# Design review: a helical minibinder for a Rhizobium DUF1902 protein

The surface covered by the binder ran from strands and loops near the N-terminus of the target, a DUF1902 domain-containing protein from Rhizobium, across one face of a helix to the acidic loop beyond it. All structures and outcomes here were computed, with each mutation's effect judged from a modelled complex rather than measured.

Target sequence: MTTIKRYQVEQHTACDGWTNTWTEEEGGETTLQTFSSRAEAMAALTEFLEDLRVAVEAGDMAETYHRADFRVRAVRSRAGVEA

Starting binder, 78 residues: SKMREFQIKFKELVRMFEEASSIEELEEFMSSLKELQKDLKEIAKLPGKLARKMVRMNEINFKDLEKMYEEKKRELEQ

Folding the sequences together gives this model.
Amino acid sequence: MTTIKRYQVEQHTACDGWTNTWTEEEGGETTLQTFSSRAEAMAALTEFLEDLRVAVEAGDMAETYHRADFRVRAVRSRAGVEA
Amino acid sequence: SKMREFQIKFKELVRMFEEASSIEELEEFMSSLKELQKDLKEIAKLPGKLARKMVRMNEINFKDLEKMYEEKKRELEQ
């Protein structure tokens, strides 16, 4: 079967190392969030960290995460949409 | 805010695990972990992408702590 190169944001976890902790729901199924380009994944990570920073400054969160806790990595996914 | 309070409690939970040196202290930690998991369910009801990501990330954190608890308990029982 064909696989497609995609990108994901990974978080360093204590027991499983670098893990994609970002999920989304599609039709009642929880799936891992991936992106079609490295630039899109990087932009999403940047936006997430900025959202965290704003939330901490507003007093809505006690602490943020560090940029070093995350990375962007390429992954191979099942073939894309084919009619 | 509920998210802020959760994070403070989670930090204390981690400290409790790190300082646990007996089976009794580990069981106290696990009891506290289960109570905090209930608080995460309340966070899951909040709207927004940020809250959803935080819930998932913290579910992973709880799984990590549970695995670490099993390993530390095994070590102390030896």

The binder's N-terminus and first helix lay along the target's Asp60–Glu63 loop. Its third helix stretched from the target's Phe48 and Leu52, past Tyr65 and Thr21, to the Ala14–Asp16 loop. Each variant was made from the best design so far, called the incumbent, and compared with it.

## 1. Leu50Arg

Binder Leu50, in the third helix, rested against the target's Phe48, Asp51 and Leu52. With arginine there, predicted affinity stayed about level, and the starting design remained the incumbent. Arg50 kept Leu52, left Phe48 and formed a salt bridge with Asp51, so the ion pair may have offset the lost hydrophobic contact.

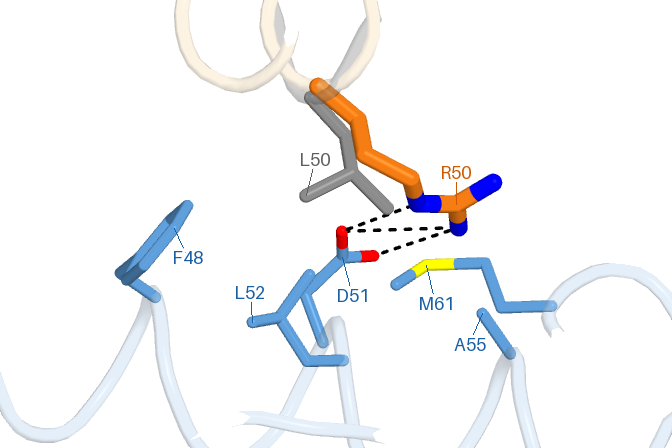
Leu50Arg beside target Phe48, Asp51 and Leu52, with the old side chain in gray, the new one in orange and target residues in blue. Dashes in these pictures mark polar contacts in a single prediction; the text counts only contacts that most of the models share.

## 2. Met57Ile

Midway along that helix, binder Met57 touched the target's Phe48, Tyr65 and Phe70. Relative to the incumbent, Met57Ile was predicted to bind better, and it was carried forward. Ile57 retained Tyr65 and exchanged both phenylalanines for Gln11, while binder Arg56 reached target Thr21. A less flexible hydrophobic side chain may have suited the site.

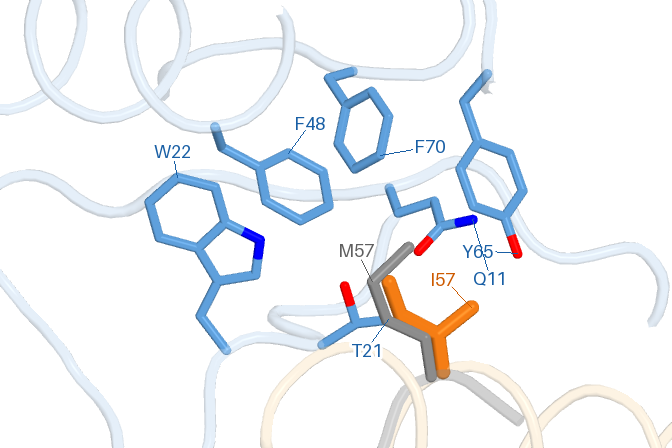
Met57Ile among target Gln11, Phe48, Tyr65 and Phe70.

## 3. Ile60Leu

Binder Ile60 sat against the target's Thr13 and Thr21. In the modelled complex, the leucine variant bound less favorably and was dropped. Leu60 touched only Thr21, and the hydrogen bond from binder Lys53 to target Gln33 disappeared. Moving the branch point outward probably spoiled the fit between the threonines.

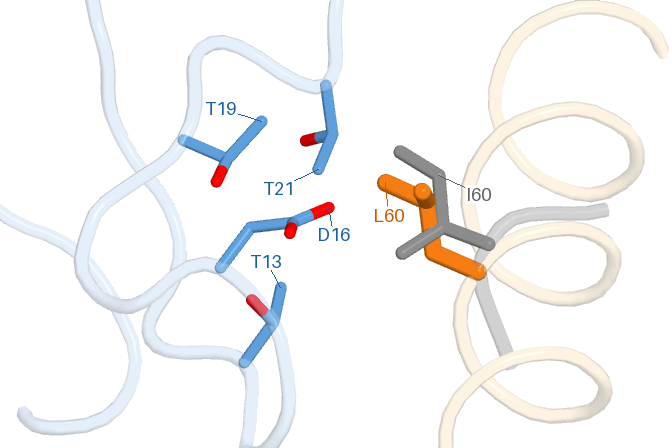
Ile60Leu with target Thr13 and Thr21.

## 4. Lys67Phe

Farther along the third helix, binder Lys67 leaned on target Cys15 and formed a salt bridge with Asp16. The computed outcome of Lys67Phe was negative for binding, and the incumbent stood. The ring kept Cys15 but could not pair with Asp16. Binder Lys63 took over the salt bridge, apparently without making up the loss.

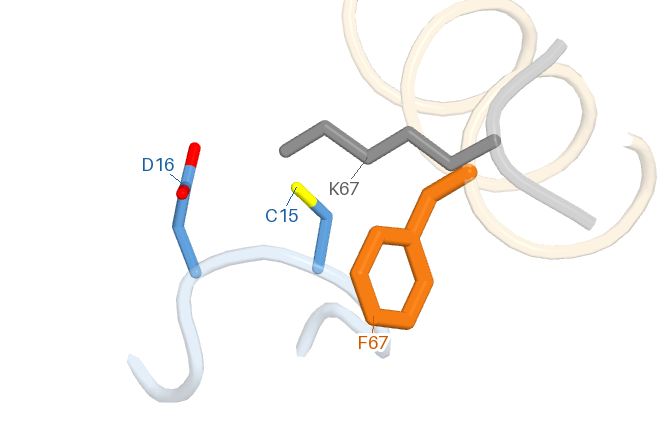
Lys67Phe next to target Cys15 and Asp16.

## 5. Arg56Leu

Binder Arg56 lay across the target's Thr21 and Thr23. Carrying Arg56Leu, the binder was expected to attach far less firmly, so arginine stayed. Leu56 touched Trp22 and Thr23 but missed Thr21, and binder Met54 lost target Tyr65. A short, nonpolar side chain seemed a poor match for this hydroxyl-bearing patch.

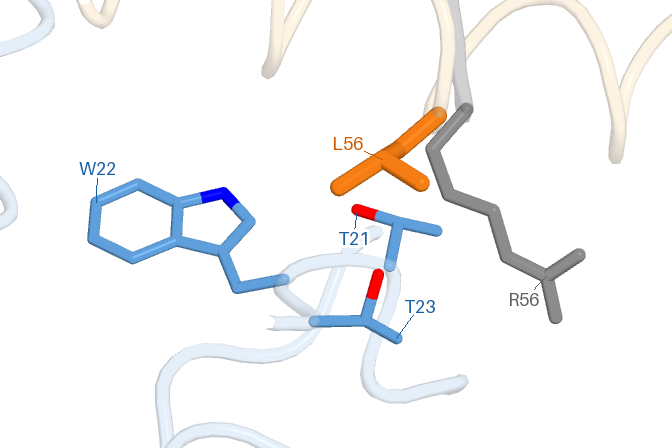
Arg56Leu against target Thr21, Trp22 and Thr23.

## 6. Lys11Phe

In the first helix, binder Lys11 had begun with a salt bridge to target Glu63 but only grazed it in the incumbent. With Lys11Phe, predicted affinity hardly moved, and lysine was retained. Phe11 settled against target Thr64 instead, suggesting that the ion pair contributed little.

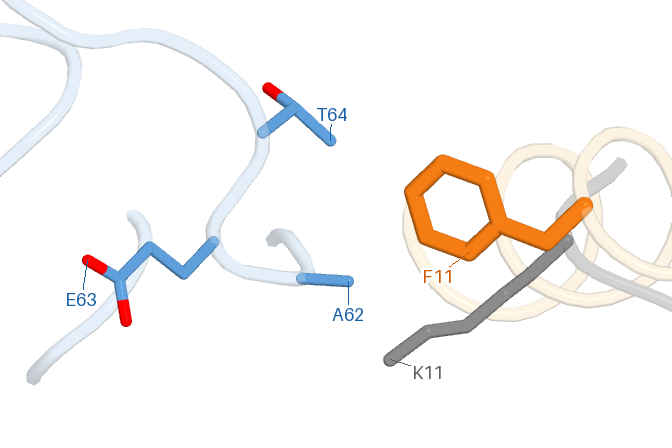
Lys11Phe near target Glu63 and Thr64.

## 7. Arg4Phe

Binder Arg4 made a backbone-to-backbone hydrogen bond with target Asp60 and touched Met61 and Ala62. Arg4Phe was predicted to bind about as well as the incumbent and was not adopted. Phe4 preserved all these contacts, so a positive charge appeared unnecessary when another large side chain covered the loop.

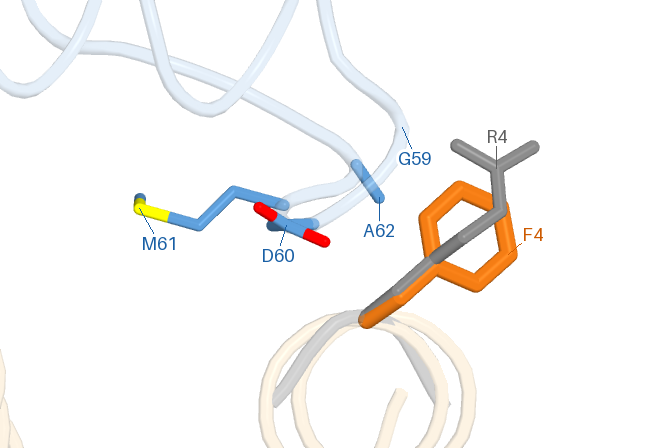
Arg4Phe along target Asp60, Met61 and Ala62.

## 8. Ile60Thr

This mutation put a smaller, polar residue in place of binder Ile60, which bridged the target's Thr13 and Thr21. In the model, the variant bound far less favorably and was discarded. Thr60 touched only Thr13. Together with the leucine result, this suggested that the site needed both isoleucine's branching and its hydrophobic reach.

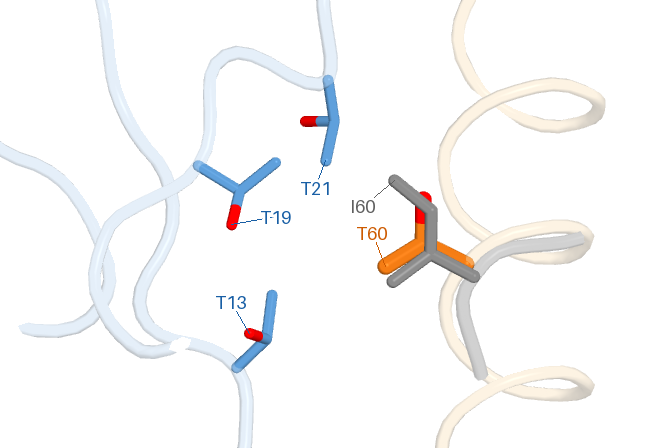
Ile60Thr with target Thr13 and Thr21.

## 9. Lys67Arg

Binder Lys67, which touched target Cys15 and paired with Asp16, was exchanged for the other strongly basic residue. The computed outcome was positive for binding, and Lys67Arg joined Met57Ile in the incumbent. Arg67 had the same partners, so the contacts alone did not explain the gain. Its broad guanidinium group may have engaged the carboxylate better.

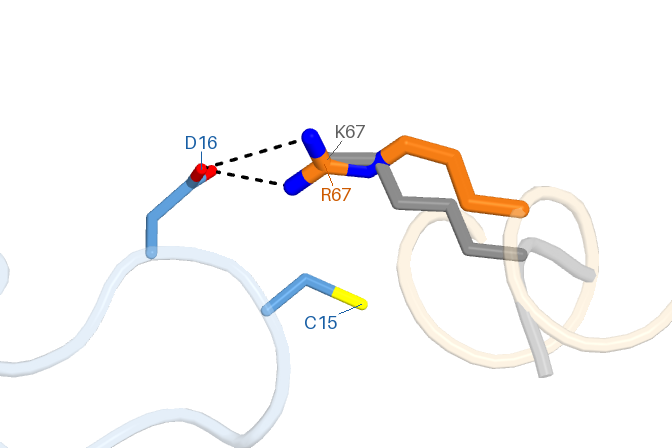
Lys67Arg beside target Cys15 and Asp16.

## 10. Met3Ile

At the start of the first helix, binder Met3 rested on target Met61. With isoleucine in its place, the binder was expected to hold less firmly, and methionine stayed. Ile3 still touched Met61, leaving no clear cause, though a flexible, unbranched chain may have fitted more closely.

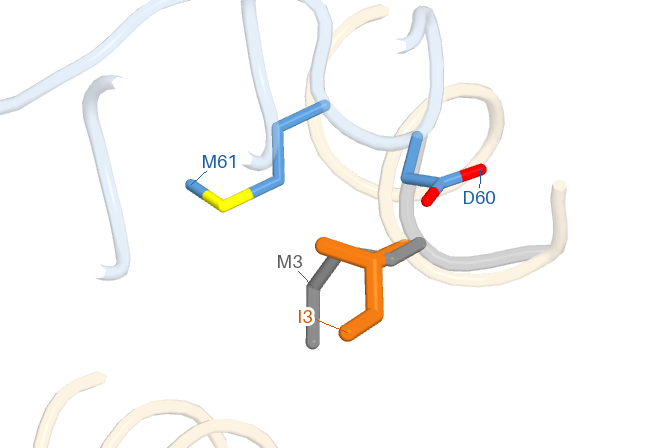
Met3Ile near target Asp60 and Met61.

## 11. Arg67Glu

This variant reversed the charge of binder Arg67, the partner of target Cys15 and Asp16. Predicted affinity fell, and arginine was kept. Glu67 touched Cys15 but lost the salt bridge, and binder Lys63 again paired with Asp16. All the substitutions at position 67 were consistent with a preference for positive charge.

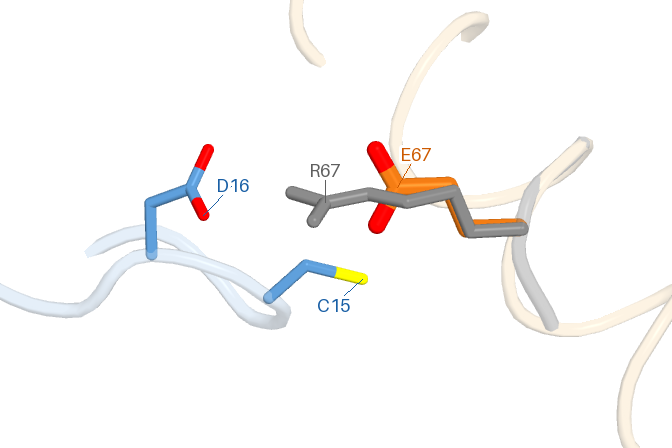
Arg67Glu facing target Cys15 and Asp16.

## 12. Met68Lys

Binder Met68, also in the third helix, lay against target Cys15 in the incumbent. Met68Lys was predicted to bind worse and was set aside. Lys68 left Cys15 and only brushed Ala14, suggesting that methionine supplied useful nonpolar cover for the cysteine.

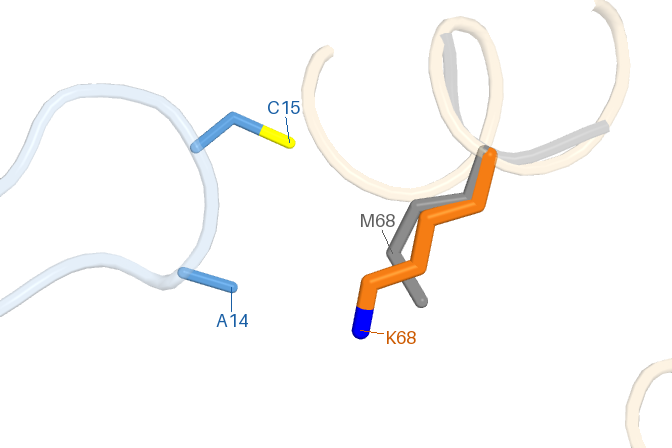
Met68Lys by target Ala14 and Cys15.

## 13. Asp64Asn

Binder Asp64 hydrogen-bonded to the backbone of target Ala14 and touched Cys15, while sitting near the like-charged Asp16. In the modelled complex, Asp64Asn bound far less favorably and was rejected. Asn64 lost the Ala14 and Cys15 contacts and made only glancing contact with Asp16. The carboxylate's hold on the backbone probably outweighed any repulsion.

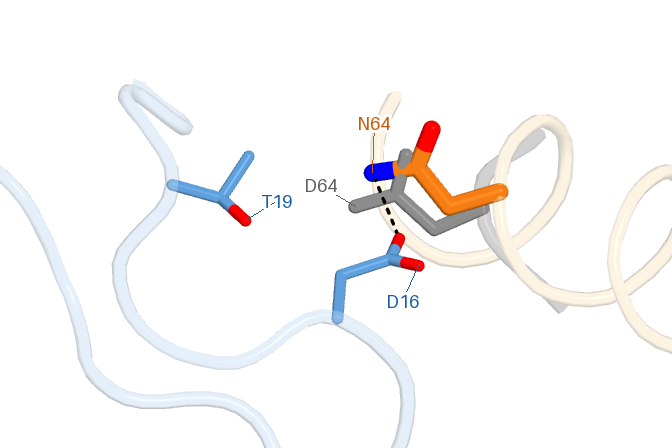
Asp64Asn near target Asp16 and Thr19, with the old binder laid onto the new pose.

## 14. Arg56Glu

By this stage, binder Arg56 both touched and hydrogen-bonded to target Thr23. The computed outcome of Arg56Glu was negative for binding, leaving the incumbent unchanged. Glu56 bonded to the side chain and backbone of Thr23 and touched Trp22, while binder Leu50 shifted from target Asp51 to Met61. The added local contacts did not explain the decline, but both replacements at position 56 lacked arginine's length and positive charge.

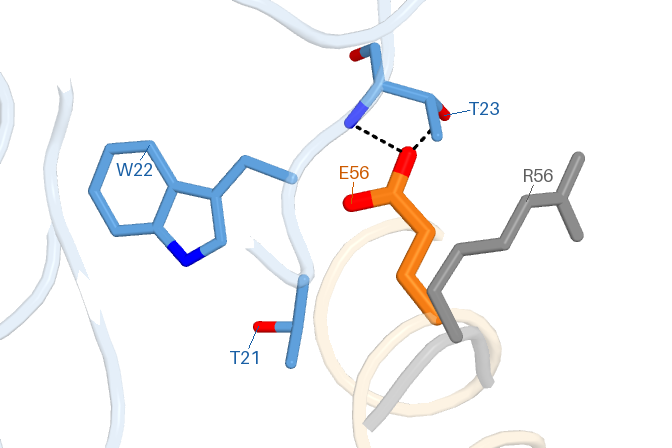
Arg56Glu against target Thr21, Trp22 and Thr23.

## 15. Ser1Asp

Binder Ser1, at the N-terminus, rested on target Asp60 and hydrogen-bonded to its backbone. Carrying Ser1Asp, the binder was expected to attach much less firmly, so serine remained. Asp1 lost that bond and merely skimmed Gly59 and Asp60, plausibly because the carboxylates repelled each other.

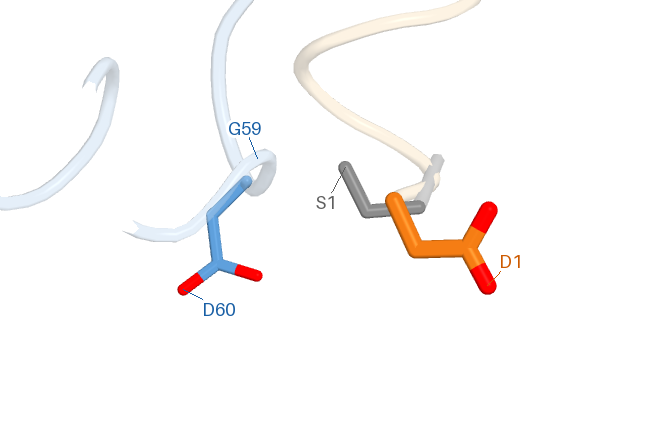
Ser1Asp near target Gly59 and Asp60.

## 16. Ile57Phe

In the incumbent, binder Ile57 touched only target Tyr65. With Ile57Phe, predicted affinity rose, and this variant became the incumbent. The ring reached Gln11, Thr13 and Thr21 as well as Tyr65, probably filling the site more fully than methionine or isoleucine. Binder Ile60 gave up Thr21, while Arg56 traded its hydrogen bond with target Thr23 for one to the Asn20 backbone and added contacts with Thr21 and Leu32.

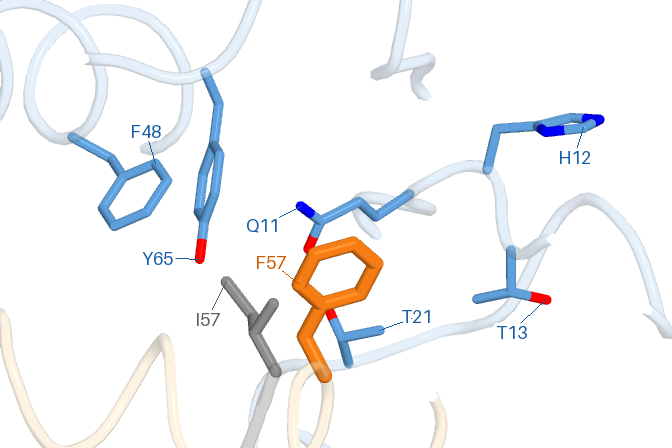
Ile57Phe among target Gln11, Thr13, Thr21 and Tyr65.

## 17. Arg4Asp

Binder Arg4 still covered target Met61 and Ala62 and shared a backbone hydrogen bond with Asp60. Relative to the incumbent, Arg4Asp was predicted to bind far worse and was dropped. The model could not place this binder reliably, so no new contacts could be assigned. Since phenylalanine had been tolerated, the likely trouble was a short, negative side chain beside an acidic loop.

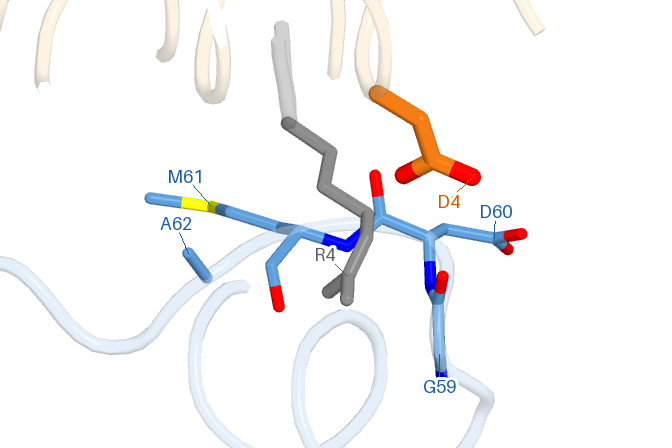
Arg4Asp with target Gly59, Asp60, Met61 and Ala62.

## The final design

The best design overall was variant 16, which differed from the start by Met57Phe/Lys67Arg. It was predicted to bind far better than the starting design, and its interface was modelled with confidence.

Final sequence: SKMREFQIKFKELVRMFEEASSIEELEEFMSSLKELQKDLKEIAKLPGKLARKMVRFNEINFKDLERMYEEKKRELEQ

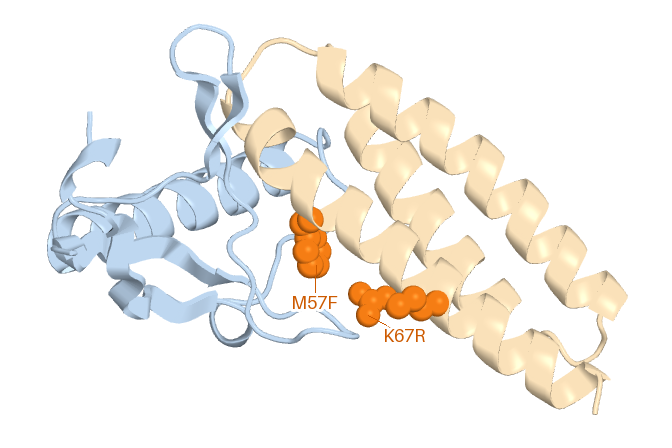
The final complex, with the target in pale blue, the binder in pale orange and the Met57Phe/Lys67Arg side chains as orange spheres.

## What this target wants from a binder

In the center, the predictions favored an aromatic ring at binder position 57, spanning the target's Gln11, Thr13, Thr21 and Tyr65. They preferred isoleucine at 60 to leucine or threonine, and arginine at 56 to leucine or glutamate, although those comparisons preceded Phe57.

At the target's Ala14–Asp16 loop, they favored binder Asp64 for backbone hydrogen bonding, Arg67 for the salt bridge and Met68 for nonpolar contact. Neutralizing Asp64, removing the positive charge at 67 and placing lysine at 68 all weakened predicted binding.

At the target's Asp60–Glu63 loop, they favored serine at binder position 1, methionine at 3 and a large side chain at 4, and strongly disfavored aspartate at 1 or 4. Binder positions 11 and 50 each tolerated a very different residue, while Gln7, Lys53 and Met54 contacted the target but went untested.